Substitutions in a nanobody against a bacterial ThiS family protein

The starting design was a 122-residue nanobody that lay across the strands of its target, a bacterial ThiS family protein.

Target: MKEPVRTTMTVRVRFFAAFRQTFGGKERIFELEEGTTLGRLLERLGDSPARRDEIFAAGEAGKPPALHPHVVVMINGENASARGGWSGELRSGDTVAVFPLMGGG

Starting nanobody: QVQLVESGGGLVQAGGSLRLSCAASGLTISINDMGWFRQAPGKEREFVAAINRGGYTFYADSVKGRFTISRDNSKNTQYLQMNSLKPEDTAVYYCAAFVREPGSGLFYKIYWGQGTQVTVSS

A model of the two together, with the target as the first chain:
């Protein structure tokens, strides 16, 4: 008997402004386990030191990461906090948009 | 209470110009990142332009060179100057404020205005 196959879902991430260069394109498609949270997806975007440094604020050891102050995240064109924020579960077909409003100043 | 009130929308012929305004109350625009988004019927809300609190500006590719975001801190109002308008710019335009609000792993909350209609006829 084979082990049960885990259910997956598809989520699209769209990149804007400088993130198009950082992530090498306008979008990326992710195949995720059902139940994956926004926070887990954002952590997966930080798959190199450079990418992580652009997404996350400098953290303290033993503490959860936080988004960089100028990074805005939307789900399906709405505020991510309306979908439960960091701990909110994604759904198949969701589009997550990320905007790096950094620079200047 | 935070309120964002857009004005300046309307009907305009292709090639024309409009200036949108967004008057803010309950927050200070000079210390927050501000922006404009738009939504055409049947489409997702899309990014148009932003100005961060340091004065740096950002534009969607489709509007670069045609649209200019600015602000007047003394009036607590941001603007979107839209030149060389095209029918594909037809949408409801929304003012946005990105206010820092730590506590859920996110550093911001997005406040939206009610929107102003821009219709560009050919």
């Amino acid at each position: 008997m084979k082990e049960p196959v885990r259910t997956t879902m598809t989520v699209r991430v769209r990149f804007f402004a400088a993130f198009r260069q950082t992530f090498g394109g306008k979008e990326r498609i992710f195949e995720l386990e059902e139940g994956t949270t926004l926070g887990r997806l954002l952590e997966r975007l930080g798959d190199s030191p450079a990418r992580r440094d652009e997404i996350f604020a400098a953290g303290e050891a033993g503490k959860p990461p936080a988004l960089h102050p100028h990074v805005v995240v939307m789900i399906n064109g709405e505020n991510a906090s309306a979908r439960g924020g960091w701990s909110g579960e994604l759904r198949s077909g969701d589009t997550v948009a990320v905007f790096p409003l950094m620079g200047g100043g | 209470q935070v309120q964002l009130v857009e004005s300046g929308g309307g009907l305009v012929q292709a090639g024309g110009s409009l200036r949108l305004s967004c008057a803010a109350s309950g927050l200070t625009i000079s210390i927050n990142d501000m922006g404009w988004f738009r939504q055409a019927p049947g489409k997702e809300r899309e990014f148009v332009a932003a100005i961060n609190r340091g004065g740096y500006t950002f534009y969607a590719d489709s509007v670069k060179g045609r649209f200019t975001i600015s602000r007047d801190n003394s009036k607590n109002t941001q603007y979107l100057q839209m030149n060389s308008l095209k029918p594909e710019d037809t949408a409801v335009y929304y003012c946005a404020a990105f206010v820092r609000e730590p506590g859920s792993g996110l550093f911001y909350k997005i406040y939206w205005g009610q929107g102003t209609q821009v219709t560009v006829s050919s």

Numbering is sequential along each chain, not by an antibody scheme. Framework residues F37, F47 and W112 covered target M74 and F99, and D61 formed a salt bridge with target R20. CDR2 lay along target L101 to G104, while CDR3 touched target L67, P69, V71, V72, M74, N79 and L101. All structures and effects on binding came from a prediction model's assessment of the interface, not from measurement.

Mutant 1. Y56G/F58M/Y108F changed CDR2 residues Y56, on target G103 and G104, and F58, on target L101 and M102, along with CDR3 residue Y108, on target V71 and V72. The combination was predicted to improve binding and became the current lead. G56 made no lasting contact, M58 added target G103, and F108 added target P69, H70 and L101. Removing the hydroxyl may have suited this largely nonpolar patch. Nanobody E44 also gained a salt bridge with target R14, while D61 lost its own.

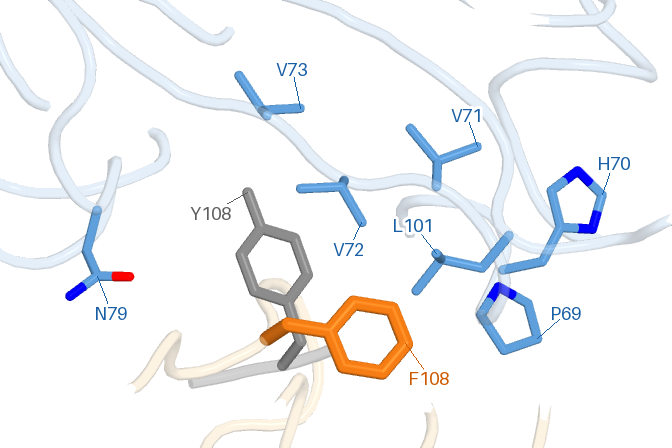
Y108F beside target P69 to V73, N79 and L101, with the old side chain gray, the new one orange and target residues blue. The close-ups each come from a single predicted structure, whose polar contacts are dashed; the discussion ignores those that don't recur across predictions.

Mutant 2. F107P/F108I replaced two CDR3 rings: F107, which now reached target L38, L67, V73, A80, G85 and W86, and F108, on target P69 to V72 and L101. Predicted binding was stronger, and this became the current lead. The pose shifted, leaving P107 on target L67 and P69, and I108 on target V72 and L101. Proline may have stiffened the loop in a favorable shape, though neither substitution was tested alone.

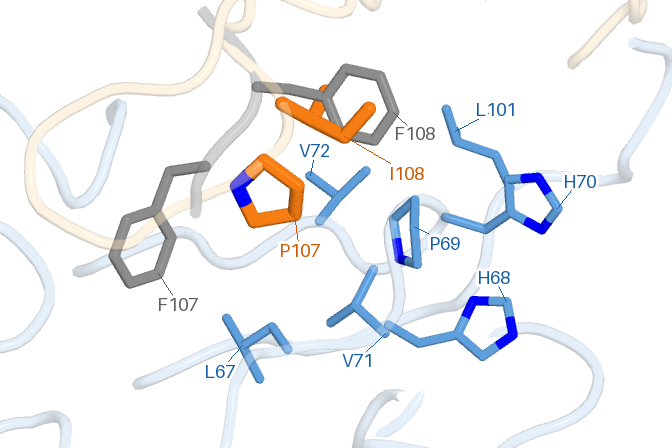
F107P/F108I beside target L67 to V72 and L101.

Mutant 3. D33V/F98V/K109Y altered CDR1 residue D33, on target L101, and CDR3 residues F98, on target V72, F99 and L101, and K109, which grazed target N79. This was a far poorer predicted binder, and the model could not place it reliably. Valine may have been too small to cover the hydrophobic strand surface under F98.

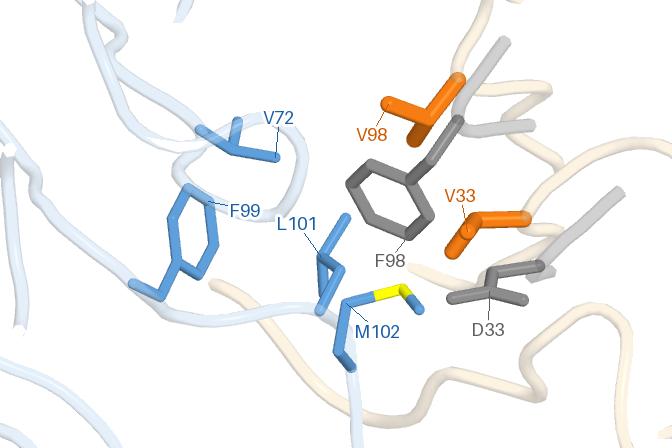
F98V and D33V near target V72, F99, L101 and M102.

Mutant 4. F98K/I110N replaced the same ring and CDR3 residue I110, which lay on target V72, M74 and N79 and made a backbone hydrogen bond to N79. The pair was expected to reduce affinity greatly. No dependable pose emerged, plausibly because charged and polar groups now faced a nonpolar surface.

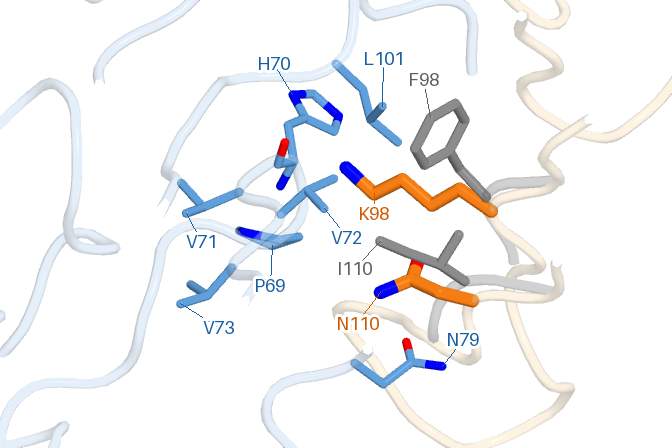
F98K/I110N overlaid on the earlier design's pose, with target P69 to V73, N79 and L101.

Mutant 5. D33E/R100G/G105R lengthened D33, on target L101, and changed CDR3 residues R100, hydrogen-bonded to target H70, and G105, which skimmed target L67 and W86. The modelled interaction got weaker. E33 kept its contact and G100 had none. R105 lay on target P64 to A66 and W86 and bonded to the backbones of P65 and L67. These gains may not have offset losing the H70 bond and nanobody S104's contact with target S81.

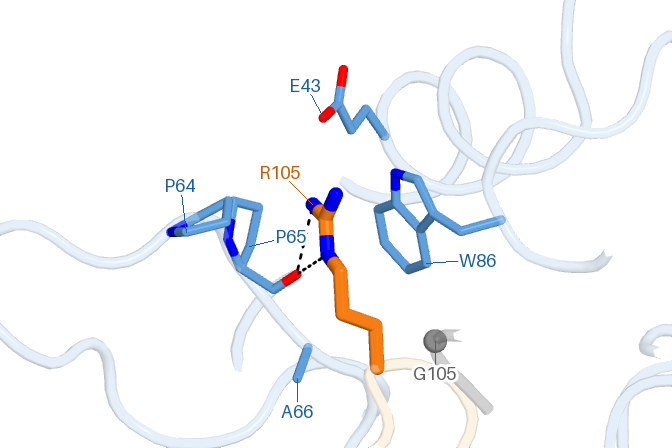
G105R near target E43, P64, P65, A66 and W86.

Mutant 6. S104D/L106H changed two CDR3 residues: S104, which touched target S81 and paired backbones with target W86, and L106, on target A80, S81 and G85. It was predicted to impair binding severely. D104 left the target and H106 only brushed target L67, suggesting that the charge, the polar ring or both had dislodged the loop tip.

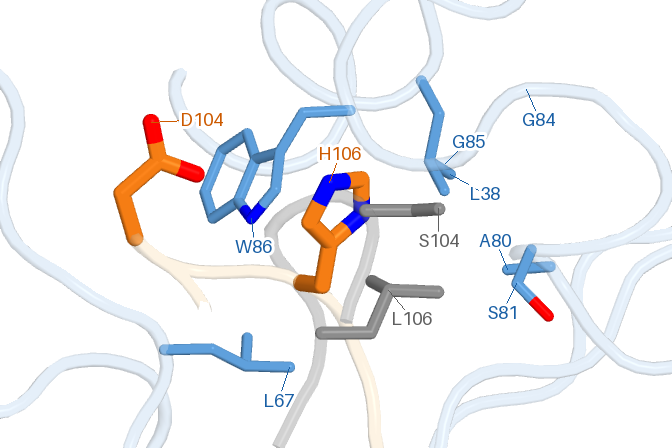
L106H and S104D near target L38, L67, A80, S81 and G84 to W86.

Mutant 7. G105I/I110L enlarged G105, at the edge of target L67 and W86, and moved the branch of I110, on target V72, M74 and N79. Predicted binding was much weaker. L110 retained only target M74 and the backbone bond to N79. I105 gained target P65, A66 and W86 and a backbone bond with L67, but nanobody S104 lost its hold on target S81 and W86. Either a displaced tip or a looser fit at 110 could have been responsible.

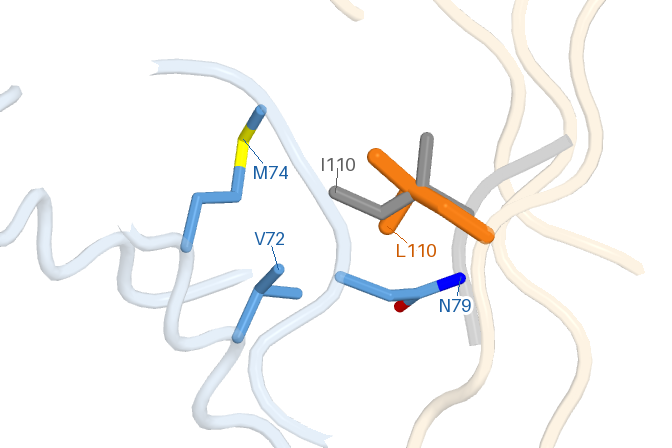
I110L beside target V72, M74 and N79.

Mutant 8. G54K/L106G added lysine at a CDR2 position with no regular target contact and removed the leucine on target A80, S81 and G85. The result was a much poorer predicted binder. The pose moved, K54 made no lasting contact, and G106 merely grazed target L67 and W86. The leucine had probably helped anchor the tip.

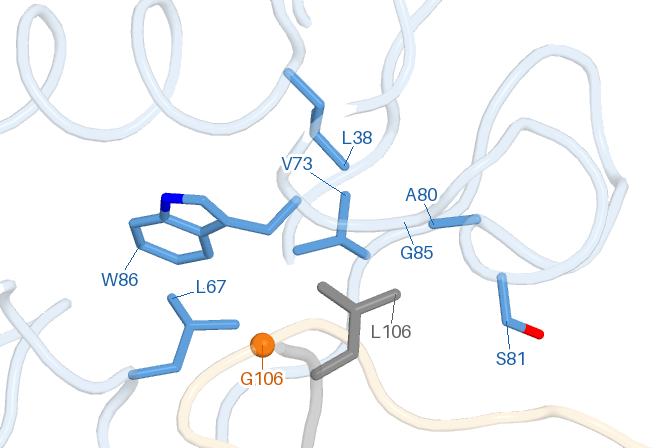
L106G near target L38, L67, V73, A80, S81, G85 and W86.

Mutant 9. N52I/S104N changed CDR2 residue N52, on target M102, and S104, against target S81 and W86. The pair was expected to enhance affinity and became the current lead. I52 covered both target L101 and M102, as suits a nonpolar side chain. N104 kept the backbone pairing with target W86, touched G84 and hydrogen-bonded to the backbone of S81, perhaps through the amide's longer reach. Either substitution could have supplied the gain.

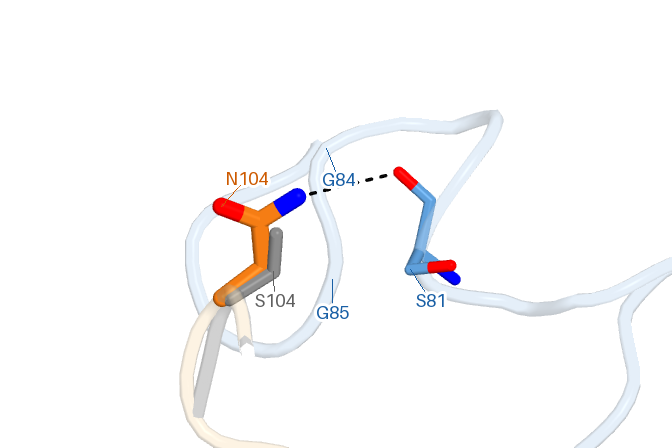
S104N beside target S81, G84 and G85.

Mutant 10. M58Y/N104S/G105P replaced M58, on target L101 and M102, N104, bonded to target S81 and W86, and G105, near target L67 and W86. The modelled interaction got far weaker. Y58 barely reached target A17 and M102, and S104 only skimmed target A66. P105 met target A66, L67 and W86, but nanobody E44 lost its salt bridges to target R12 and R14. Serine had held the tip in earlier leads, so proline may have helped pull it away.

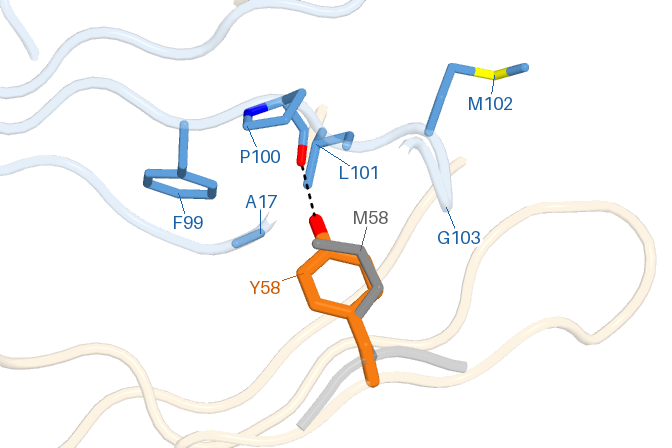
M58Y near target A17 and F99 to G103.

Mutant 11. G105L/P107S altered G105, lightly touching target L67 and W86, and P107, resting on target L67 and P69. It was predicted to impair binding. L105 lay on target A66 and W86, and both new residues bonded to the target L67 backbone. However, nanobody N104 lost its bond to target S81, which, with the loss of proline's packing and rigidity, may have outweighed the gains.

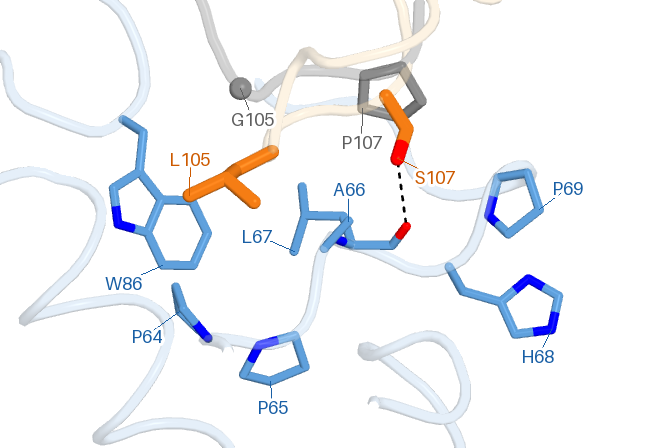
P107S and G105L beside target P64 to P69 and W86.

Mutant 12. D33W/K109N/I110N changed D33, on target L101, K109, barely against target N79, and I110, on target V72, M74 and N79. Predicted binding was far weaker, with no trustworthy placement. As in mutant 4, asparagine at 110 may have suited the hydrophobic surface poorly, though the bulk of W33 could also have interfered.

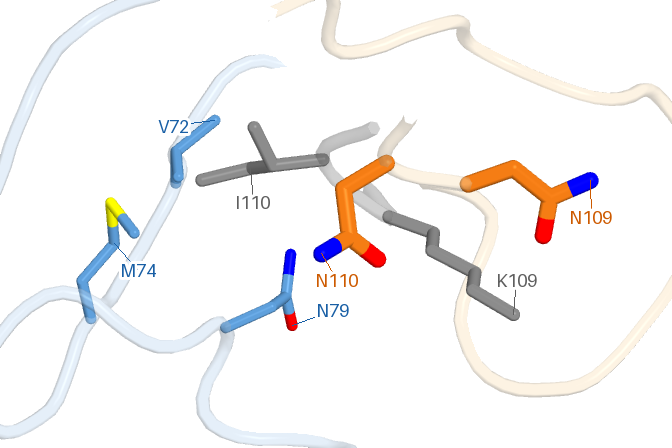
I110N and K109N near target V72, M74 and N79.

Mutant 13. L106M/I110W put other hydrophobic residues in place of L106, on target A80, S81 and G85, and I110, on target V72, M74 and N79. This was a poorer predicted binder. M106 added target L38, L67, V73 and W86, while W110 kept its backbone bond but stopped packing on target N79. Nanobody F37 lost target M74 and E44 lost target T95, so the larger ring may have unsettled the framework.

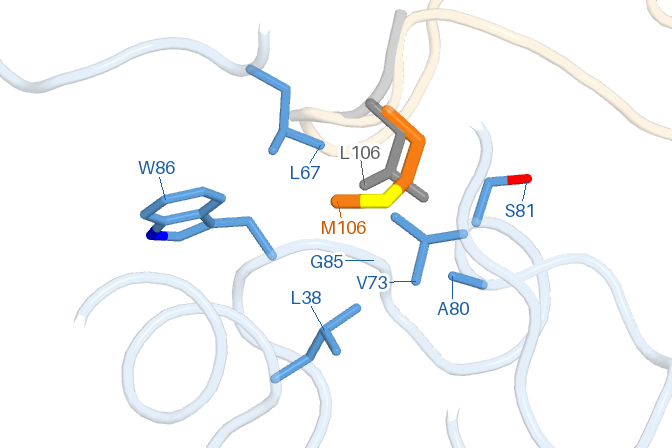
L106M among target L38, L67, V73, A80, S81, G85 and W86.

Mutant 14. D33L/I108V replaced D33, on target L101, and shortened I108, now on target H70 and V72. It was expected to reduce affinity sharply. L33 still touched target L101, but V108 reached only target V72. Nanobody I52 lost target L101, and E44 lost its salt bridge to target R12. These modest changes did not fully explain so large a drop.

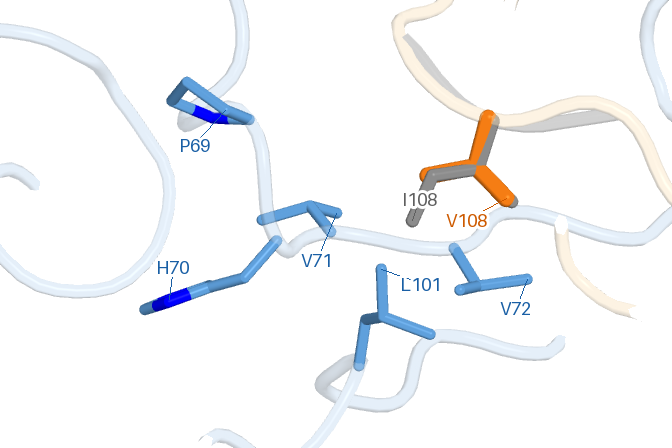
I108V beside target P69 to V72 and L101.

Mutant 15. G105F/I108R enlarged G105, close to target L67 and W86, and put a charge in place of I108, on target H70 and V72. The modelled interaction got much weaker. F105 spread over target P64 to A66 and W86, while R108 touched target V72 and bonded to the P69 backbone. Nanobody N104 lost both hydrogen bonds and L106 left target A80, again suggesting a displaced tip.

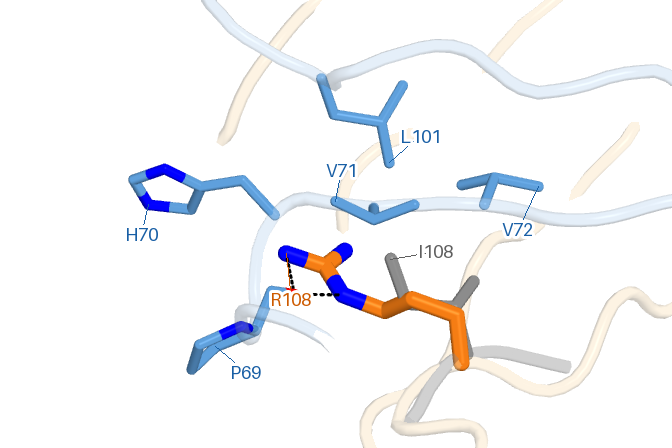
I108R beside target P69 to V72 and L101.

Mutant 16. R100Y/I108T changed R100, by now barely touching target H70, and I108, on target H70 and V72. It was predicted to impair binding greatly. Y100 lay on target P69, and T108 traded its packing for a bond to that residue's backbone. The polar contact was probably a poor replacement for covering target V72.

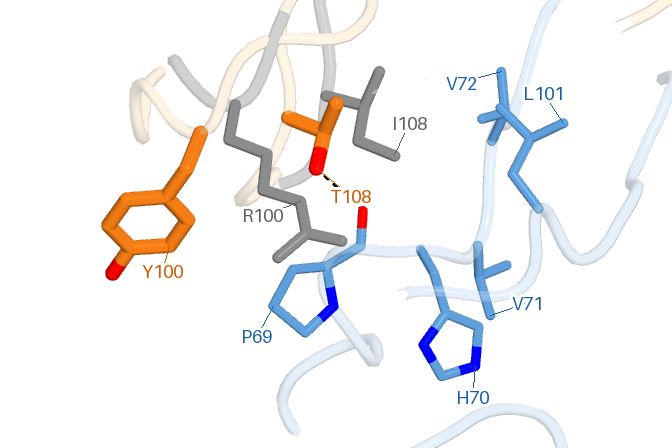
I108T and R100Y near target P69 to V72 and L101.

Mutant 17. R100I/L106Y replaced R100, at the fringe of target H70, and L106, on target A80, S81 and G85. Predicted binding was much weaker. I100 touched target P69, and Y106 rested on target L67, possibly too bulky for the leucine's site. Nanobody D33 also lost target L101, and E44 lost target T95.

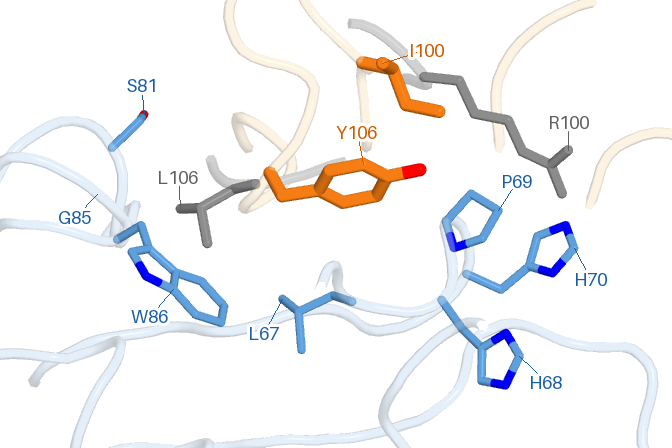
L106Y and R100I near target L67 to H70, S81, G85 and W86.

Mutant 9 was the best design overall, a far better predicted binder than the start, with a confidently modelled interface. It carried N52I, Y56G, F58M, S104N, F107P and Y108I.

Final nanobody: QVQLVESGGGLVQAGGSLRLSCAASGLTISINDMGWFRQAPGKEREFVAAIIRGGGTMYADSVKGRFTISRDNSKNTQYLQMNSLKPEDTAVYYCAAFVREPGNGLPIKIYWGQGTQVTVSS

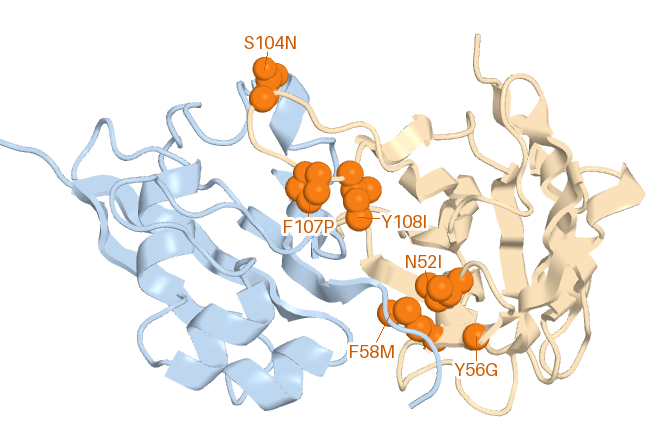
The final complex, with the target pale blue, the nanobody pale orange and side chains that differ from the start as orange spheres.

The predictions favored hydrophobic cover for target V72, M74, F99, L101 and M102, supplied by nanobody F37, I52, M58, F98, I108, I110 and W112. At the CDR3 tip they favored a neutral amide at 104 bonding to the target S81 backbone, glycine at 105, leucine at 106 against target A80, S81 and G85, and proline at 107 on target L67 and P69. At the edge, acidic nanobody E44 paired with target R12 and R14.

The predictions argued against smaller or polar replacements at nanobody 98, 108 and 110, and against replacing D33, R100 or L106. Every side chain tried at 105 added contacts, yet came with weaker predicted binding and lost contacts at 104. Because substitutions always came in groups, these preferences are inferences, but the models generally favored a well-seated CDR3 tip and snug nonpolar packing over extra contacts.